A binder for this site has to deal with hydrocarbon and charge side by side. The target, a RelE family toxin of a type II toxin-antitoxin system from Ferroplasma acidiphilum, presents leucines and isoleucines from its helices and strands among glutamates, lysines and arginines. Covering nonpolar surface is generally favorable, whereas taking water away from a charged group has a cost that new interactions must repay.

Target sequence: MTFEIVLTNEAENFIKKCDKDIRNRILKSIRRLEDDPEIEKPLTSILTGLWSLRIVDYRAIYQIKNNKLTVVVIKIGHRKNVY

Starting nanobody sequence: QVQLVESGGGLVQAGGSLRLSCAVSGRTSSIRTMGWFRQAPGKEREFVATINWSGGTTLYADSVKGRFTISRDTAKNMVFLQMNSLKIEDTALYYCAVARSNFLPAFAEGEGIDYWGQGTQVTVSS

Predicted structure:
Amino acid sequence: MTFEIVLTNEAENFIKKCDKDIRNRILKSIRRLEDDPEIEKPLTSILTGLWSLRIVDYRAIYQIKNNKLTVVVIKIGHRKNVY
Amino acid sequence: QVQLVESGGGLVQAGGSLRLSCAVSGRTSSIRTMGWFRQAPGKEREFVATINWSGGTTLYADSVKGRFTISRDTAKNMVFLQMNSLKIEDTALYYCAVARSNFLPAFAEGEGIDYWGQGTQVTVSS
Repeated sequence: MTFEIVLTNEAENFIKKCDKDIRNRILKSIRRLEDDPEIEKPLTSILTGLWSLRIVDYRAIYQIKNNKLTVVVIKIGHRKNVY
Repeated sequence: QVQLVESGGGLVQAGGSLRLSCAVSGRTSSIRTMGWFRQAPGKEREFVATINWSGGTTLYADSVKGRFTISRDTAKNMVFLQMNSLKIEDTALYYCAVARSNFLPAFAEGEGIDYWGQGTQVTVSS
């Protein structure tokens, strides 16, 4: 029901470099995955198994581990160059 | 619906130690994260430490790492902050806070805090 959210070092470092307003928006959006990790559609093709959370001009790439009730946020970046 | 009561604040000399307590009562079954913030006069409220209720995972502000330890007592619905090697800049009103989310990085930014305590004053003198 409720998923634990884990950030990779890469995702954490991106968030630390954001200014406060952007950081708060990213963290608020990521927190929604705790209760609804399938709020977005999954990615396809070579990226099968990954998901992309839309956060204004940013994207968070994440993986859902249902058997562990865990969401791993792998990478965060600007939508133009996150993939 | 949830009440937070802080205690343990006071006046202490620099280099000293103090232990803060926060008792959580009311409808606590949905609380997943507890922690501490502080606010010095004329400054914004800042994060100190947080703990995940079920797993006990912790996160600390860089300014208190190695000096402060957060812990919890799940049987008594209490969270504690052991403050060692206190500095004058640790002087502040310390607030207990709780959240229904278990996402610690958001808690640390003050995002998604559901309930706040009234605070307990810590004053560190030279």

Residues are numbered sequentially along each chain, not by an antibody scheme. All structures and binding effects here were computed rather than measured, and may be mistaken.

At the start, the nanobody engaged the target mostly through CDR3, with its F103 lying among target residues I5, L7, L27, I30 and R31. This design served as the first lead.

## Step 1: G55→R, F107→L and E109→F

Binder G55 in CDR2 and F107 in CDR3 had no lasting contact with the target, while E109 in CDR3 lay against target R23 and L27 and formed a salt bridge with R23. With all three changes, computed binding went up, and this variant became the current lead.

R55 paired with target E4 and hydrogen-bonded to T70 and the backbone of K68 and L69. F109 covered target I15, K16, R23 and L27, while L107 found no regular partner. Binder T57 and A106 also settled against target E4 and L27, respectively. Both the polar network and the aromatic packing may have helped, but their shares could not be separated.

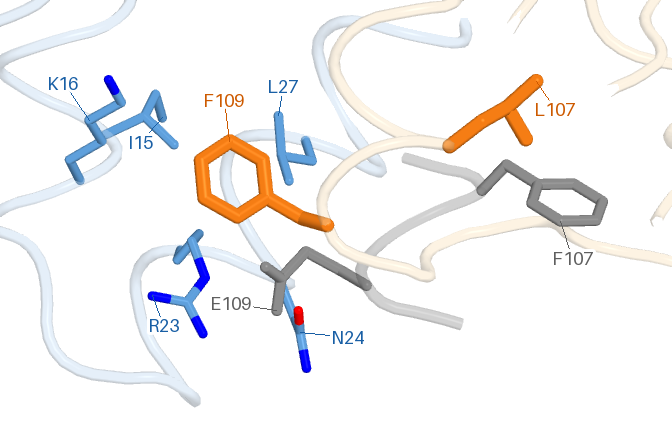
E109→F and F107→L with target I15, K16, R23, N24 and L27, showing old side chains in gray, new ones in orange and target residues in blue. Each close-up shows one of several predicted models, with close polar atoms joined by dashes; the text follows the consensus of the predictions, so the two can differ.

## Step 2: T57→D

Binder T57 in CDR2 rested against E4 on a target strand. With aspartate there, the design was predicted to bind far worse. It could not be placed reliably on the target, plausibly because the new carboxylate repelled that of E4.

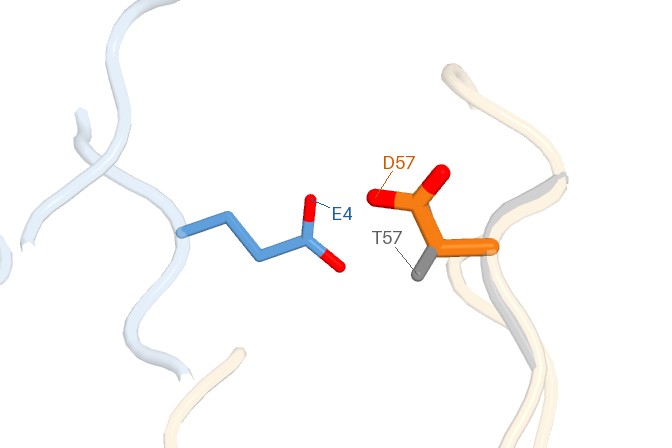
T57→D beside target E4, with the variant laid onto the earlier design's pose.

## Step 3: N102→E

In CDR3, N102 touched target E4 and made a backbone hydrogen bond to target E34. Glutamate reduced predicted binding. The backbone bond survived, and binder N52 gained a hydrogen bond to E4, but position 102 no longer lay against E4. A negative charge between two target glutamates was probably unfavorable.

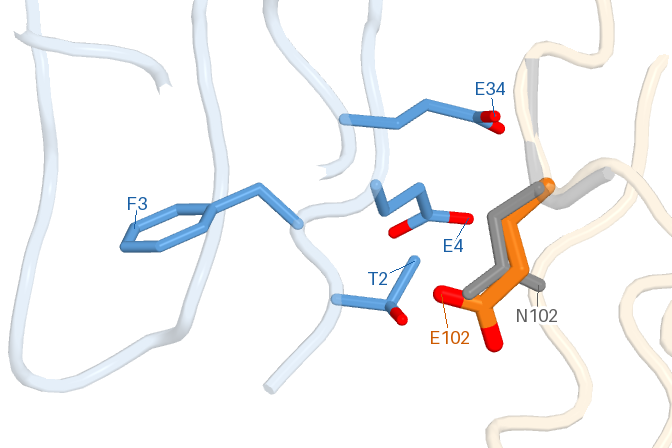
N102→E with target T2, F3, E4 and E34.

## Step 4: R55→N, N102→D and E111→V

Binder R55 held the network around target E4, N102 touched target E4 and E34, and E111 in CDR3 lay on target L27 and K28 while pairing with R31. Together, the replacements were predicted to be severely damaging.

No dependable binding mode emerged. Removing a positive charge and adding a negative one near E4 could explain this, although no single change could be blamed.

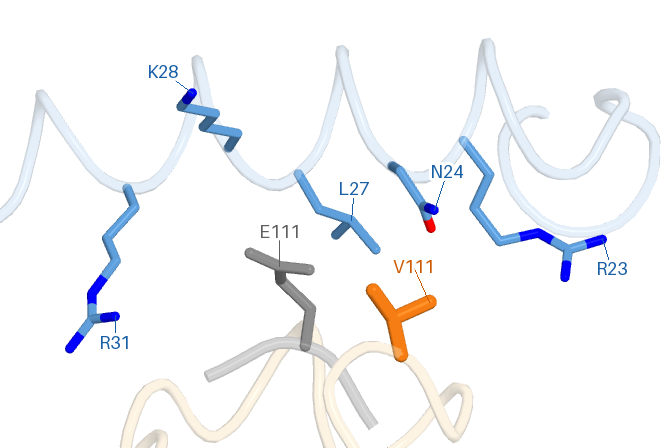
E111→V with target R23, N24, L27, K28 and R31.

## Step 5: P105→I

Binder P105 in CDR3 sat against L7 on a target strand. Predicted binding was essentially unchanged with isoleucine, and the current lead kept its proline.

I105 only grazed target E12, and contacts from binder T57 to target E4 and binder F109 to target K16 were lost. Apparently neither these contacts nor the rigidity of proline was essential here.

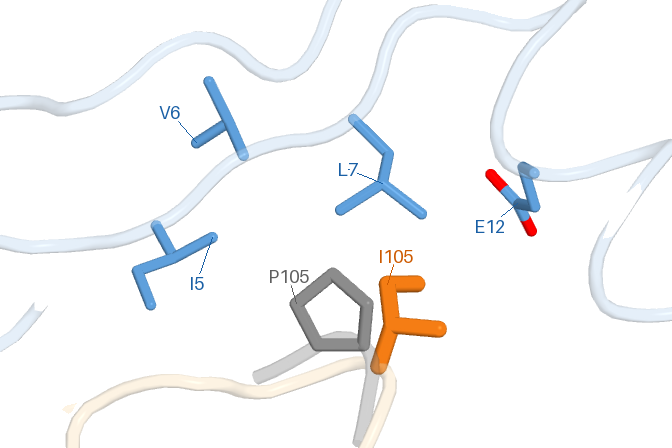
P105→I with target I5, V6, L7 and E12.

## Step 6: R55→F

Binder R55 formed a salt bridge with target E4 and hydrogen bonds to K68, L69 and T70. Computed binding went down sharply when phenylalanine took its place.

The ring lay against target E4 and L69 but could make none of those polar bonds, and binder E111 also lost its salt bridge to target R31. Bulk alone seemed a poor substitute for charge and hydrogen-bond donors.

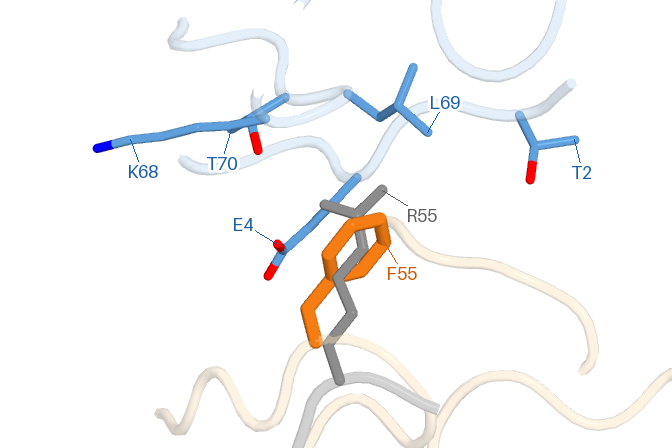
R55→F with target T2, E4, K68, L69 and T70.

## Step 7: R55→K

The same binder arginine, linking target E4 with K68, L69 and T70, was next exchanged for lysine. This variant was predicted to bind worse, though the loss was smaller than with phenylalanine.

K55 retained the salt bridge and the backbone hydrogen bonds, but lacked the T70 bond and the packing against E4. Binder F109 also lost touch with target K16. Positive charge probably did part of the job, with arginine's flat, branched guanidinium group reaching more partners at once.

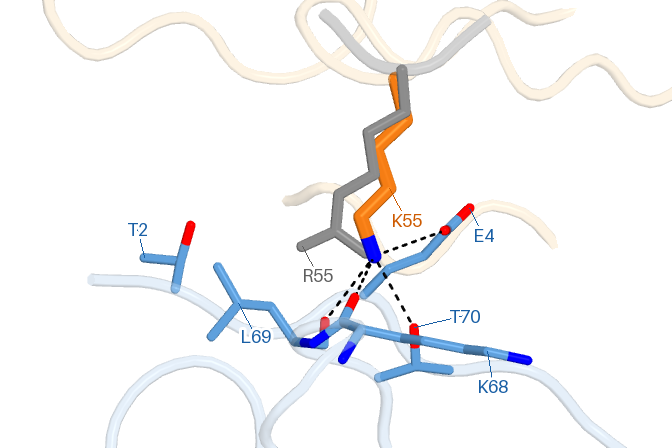
R55→K with target T2, E4, K68, L69 and T70.

## Step 8: S101→N, N102→Y and F103→Y

In this stretch of CDR3, S101 touched target R31 and hydrogen-bonded to E34, N102 contacted target E4 and E34, and F103 occupied the nonpolar patch around target I5, L7, L27 and I30. Predicted binding was greatly reduced by the triple change.

The modelled complex was too uncertain for contacts to be read. Larger side chains may have crowded the loop, or the hydroxyl of Y103 may have been buried without a partner.

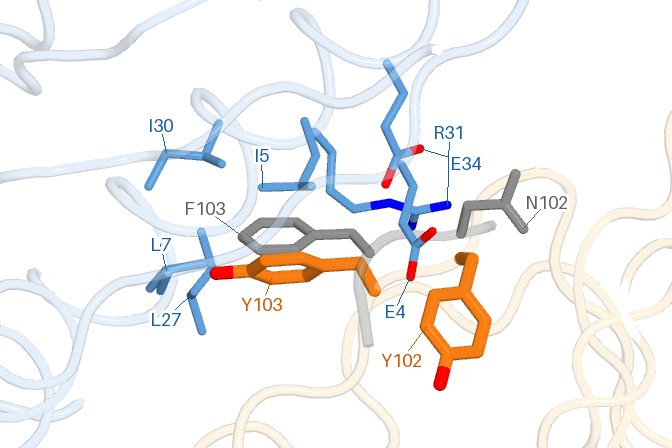
F103→Y and N102→Y with target E4, I5, L7, L27, I30, R31 and E34.

## Step 9: E111→F

Binder E111 lay along a target helix at L27 and K28 and formed a salt bridge with R31. Phenylalanine was predicted to be advantageous, and it was carried into the current lead.

F111 spread over target N24, L27 and K28, while binder F109 gained contact with target E12. Covering leucine and the hydrocarbon stem of lysine was evidently worth more than the lost ion pair. Salt bridges on a surface often contribute little, because both charges are already well solvated when apart.

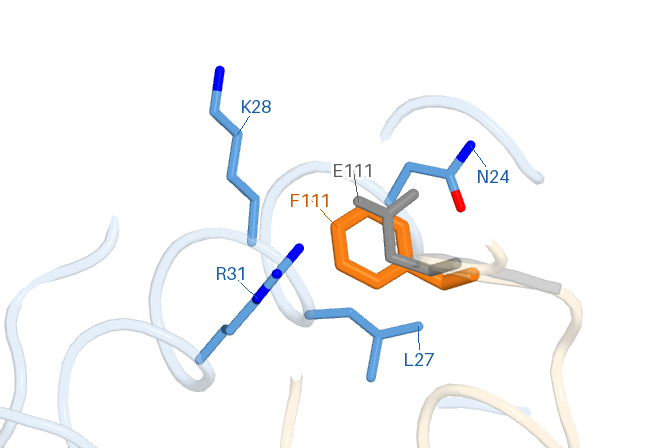
E111→F with target N24, L27, K28 and R31.

## Step 10: P105→Y

Binder P105, still resting on target L7, was replaced with tyrosine. The change was predicted to be tolerated, without a clear gain, and was not kept.

Y105 reached target V6, L7 and E12, and binder F111 reached target R31. However, binder T57 and N102 lost their packing against target E4, as did binder S101 against R31. These gains and losses may have cancelled.

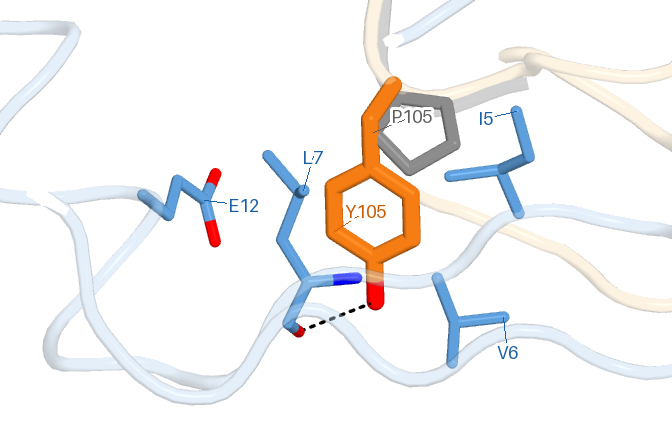
P105→Y with target I5, V6, L7 and E12.

## Step 11: S101→F

The binder's small S101 touched target R31 and hydrogen-bonded to target E34. With phenylalanine, computed binding went down.

F101 still lay against R31 but offered E34 no hydrogen bond. Binder N102 gained packing against E34, while binder T57 lost contact with target E4. The missing hydroxyl was a likely cause, perhaps along with the added bulk.

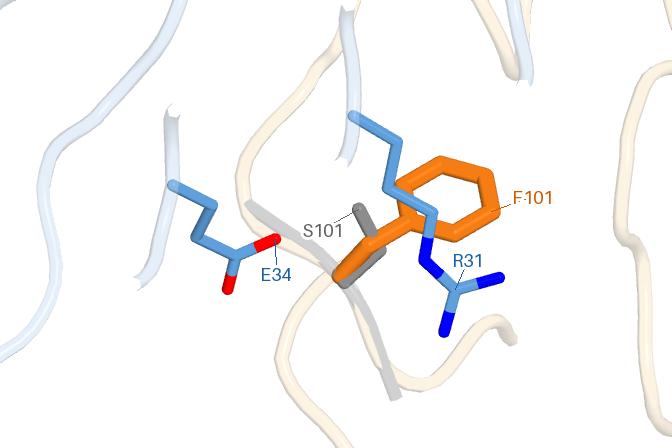
S101→F with target R31 and E34.

## Step 12: F111→S

Binder F111 covered target N24, L27 and K28. Shrinking it to serine gave a design predicted to bind much worse. S111 made only glancing contact with N24 and L27, supporting the idea that this part of the helix rewarded broad nonpolar coverage.

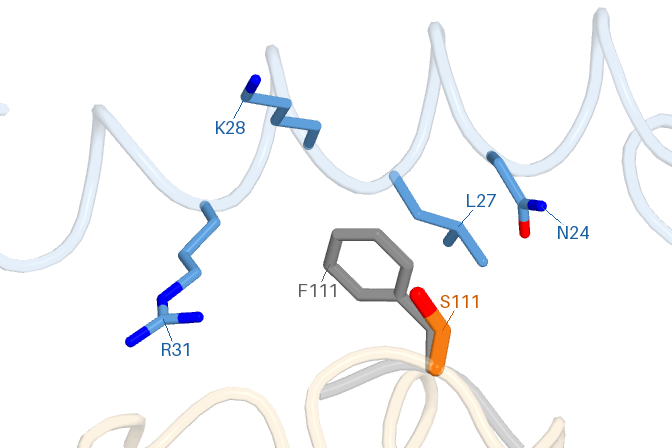
F111→S with target N24, L27, K28 and R31.

## Step 13: S101→N, F103→Y and F109→A

Binder S101 bonded to target E34, F103 sat in the central nonpolar patch, and F109 spanned target E12, I15, K16, R23 and L27. Computed binding fell steeply when all three were replaced.

No trustworthy arrangement of the complex was found. Alanine would have given up much of the packing at 109, but S101→N and F103→Y had also appeared in step 8, so any of the three could have contributed.

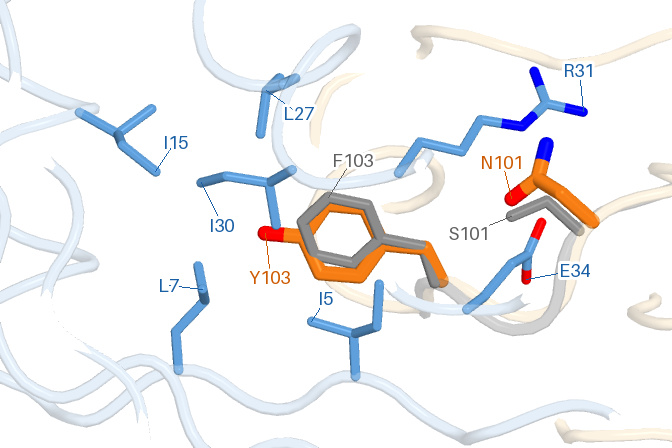
F103→Y and S101→N, laid onto the earlier design's pose, with target I5, L7, I15, L27, I30, R31 and E34.

## Step 14: N102→D

Binder N102, between target E4 and E34, was now changed to aspartate on its own. This was predicted to be highly damaging, and the binder's position became uncertain.

Because aspartate has nearly the shape of asparagine, charge repulsion was the likeliest cause. Glutamate may have cost less in step 3 because its longer side chain could turn the charge away.

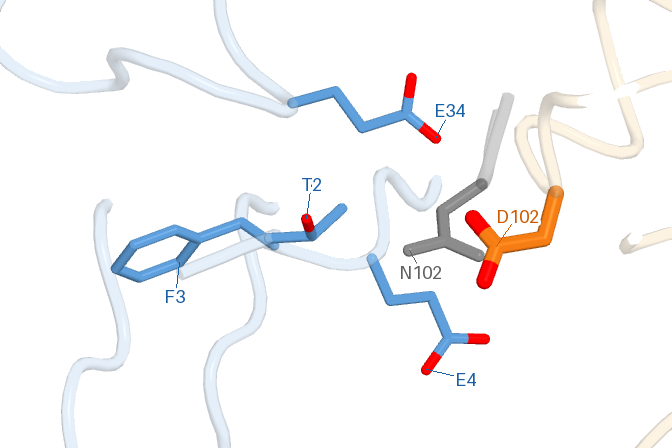
N102→D with target T2, F3, E4 and E34.

## Step 15: N102→S

Serine was tried next in place of binder N102, which lay against target E4 and made a backbone hydrogen bond to E34. Predicted binding was improved, making this variant the current lead.

S102 gave up the E4 contact but kept the backbone bond and added another hydrogen bond to E34. Binder F111 also extended onto target R31, while binder R55 packed less against target L69. A short, neutral donor seemed well suited to this acidic spot.

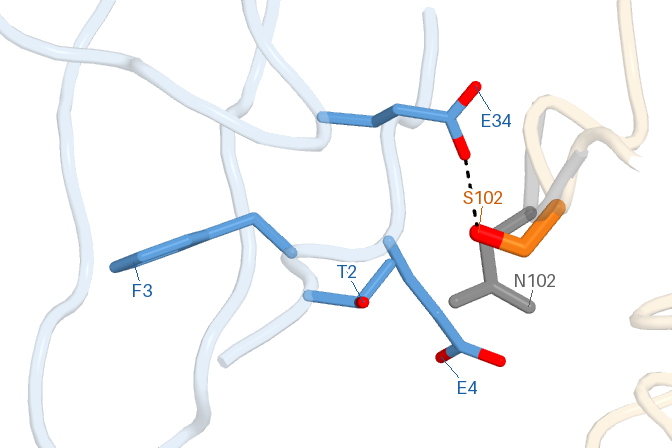
N102→S with target T2, F3, E4 and E34.

## Step 16: F111→E

Binder F111, now covering target N24, L27, K28 and R31, was returned to the original glutamate. Computed binding went down by a large margin.

E111 recovered the salt bridge with R31 but none of the ring's packing. Binder F103 gained a backbone bond to target E34, yet binder R32, N52 and R55 lost polar links to target D35, E4 and L69, respectively. As in step 9, coverage appeared to matter more than charge pairing.

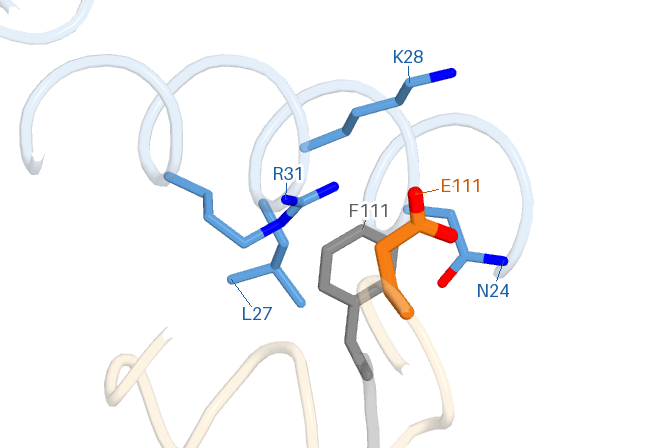
F111→E with target N24, L27, K28 and R31.

## Step 17: P105→Y

Tyrosine again replaced binder P105 at target L7, now in a lead carrying S102. Predicted binding was strongly reduced.

Y105 touched target L7, E12 and I15 and hydrogen-bonded to the E12 backbone, while binder N52, S101 and F109 lost contacts with target E4, R31 and E12, respectively. The ring may have competed with F109, but the contacts did not fully explain the difference from step 10. Tolerance in one background need not carry over to another.

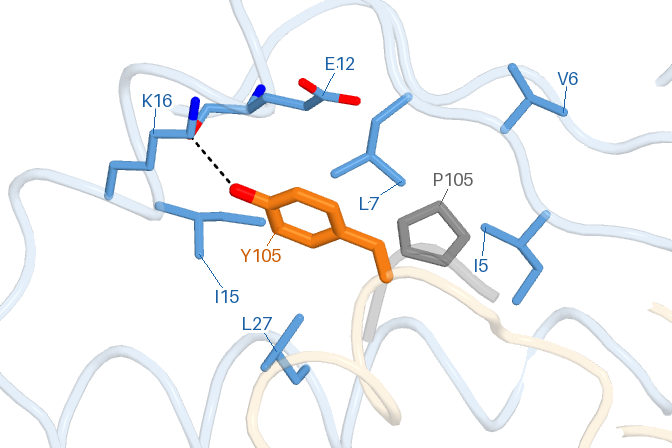
P105→Y with target I5, V6, L7, E12, I15, K16 and L27.

## Step 18: S101→Q

Binder S101, touching target R31 and bonded to E34, was exchanged for glutamine. The result was predicted to bind worse.

Q101 kept the R31 contact without the E34 bond, and binder A106 and F111 drew away from target L27 and R31, respectively. Although glutamine can donate hydrogen bonds, it was probably too long to make this one.

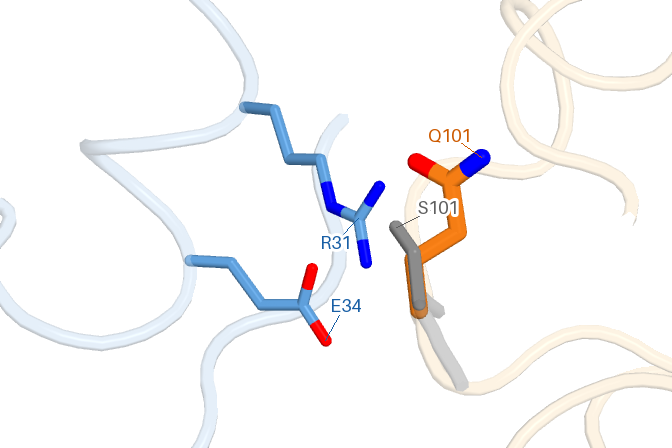
S101→Q with target R31 and E34.

## Step 19: S101→Q, P105→A and F111→I

Binder S101 contacted target R31 and E34, P105 contacted target L7, and F111 covered target N24, L27, K28 and R31. The combination was predicted to be very damaging.

Q101 again lacked the E34 bond, A105 still touched L7, and I111 no longer reached R31. Binder N52, A106 and F109 also lost contacts, although R55 gained a bond to target T70. The drop exceeded that from S101→Q alone, suggesting a further cost from one or both of the other changes.

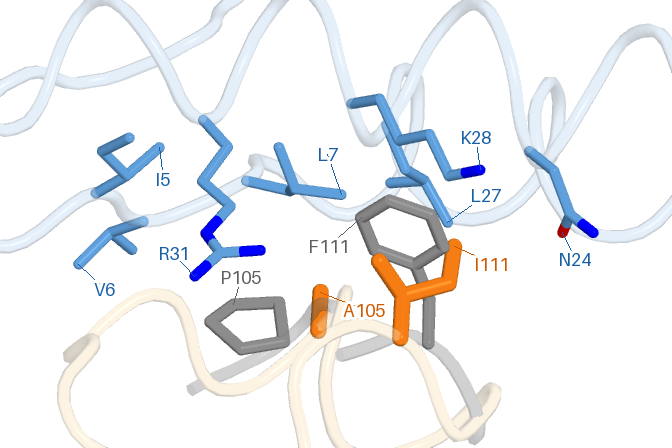
F111→I and P105→A with target I5, V6, L7, N24, L27, K28 and R31.

## The resulting design and its lessons

The best design came from step 15. It carried G55→R, N102→S, F107→L, E109→F and E111→F, and was predicted to bind far better than the start, with a confidently modelled interface.

Final sequence: QVQLVESGGGLVQAGGSLRLSCAVSGRTSSIRTMGWFRQAPGKEREFVATINWSRGTTLYADSVKGRFTISRDTAKNMVFLQMNSLKIEDTALYYCAVARSSFLPALAFGFGIDYWGQGTQVTVSS

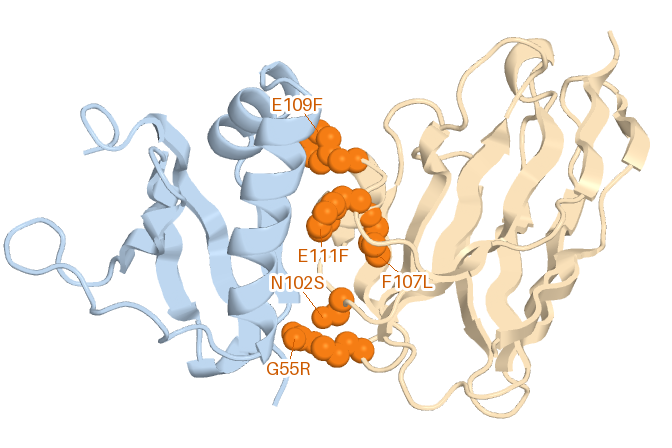
The whole final complex, with the target in pale blue, the binder in pale orange and side chains that differ from the start as orange spheres.

The predictions favored aromatic coverage of the target's nonpolar surface, with binder F103 in the central patch and F109 and F111 along the helices. The evidence was most direct at 111, where serine and glutamate were both very costly. Positions 103 and 109 were changed only in combinations, so their importance was inferred largely from contacts.

Around that core, the predictions favored well-placed hydrogen-bond donors: arginine at binder position 55 for target E4 and the backbone of K68 and L69, and serines at binder positions 101 and 102 for target E34. Nothing tried at binder position 105 improved on proline. The substitutions to avoid, by these predictions, were acids at binder positions 57 and 102, larger side chains at 101, and any that gave up the polar network at 55 or the broad nonpolar contact at 111.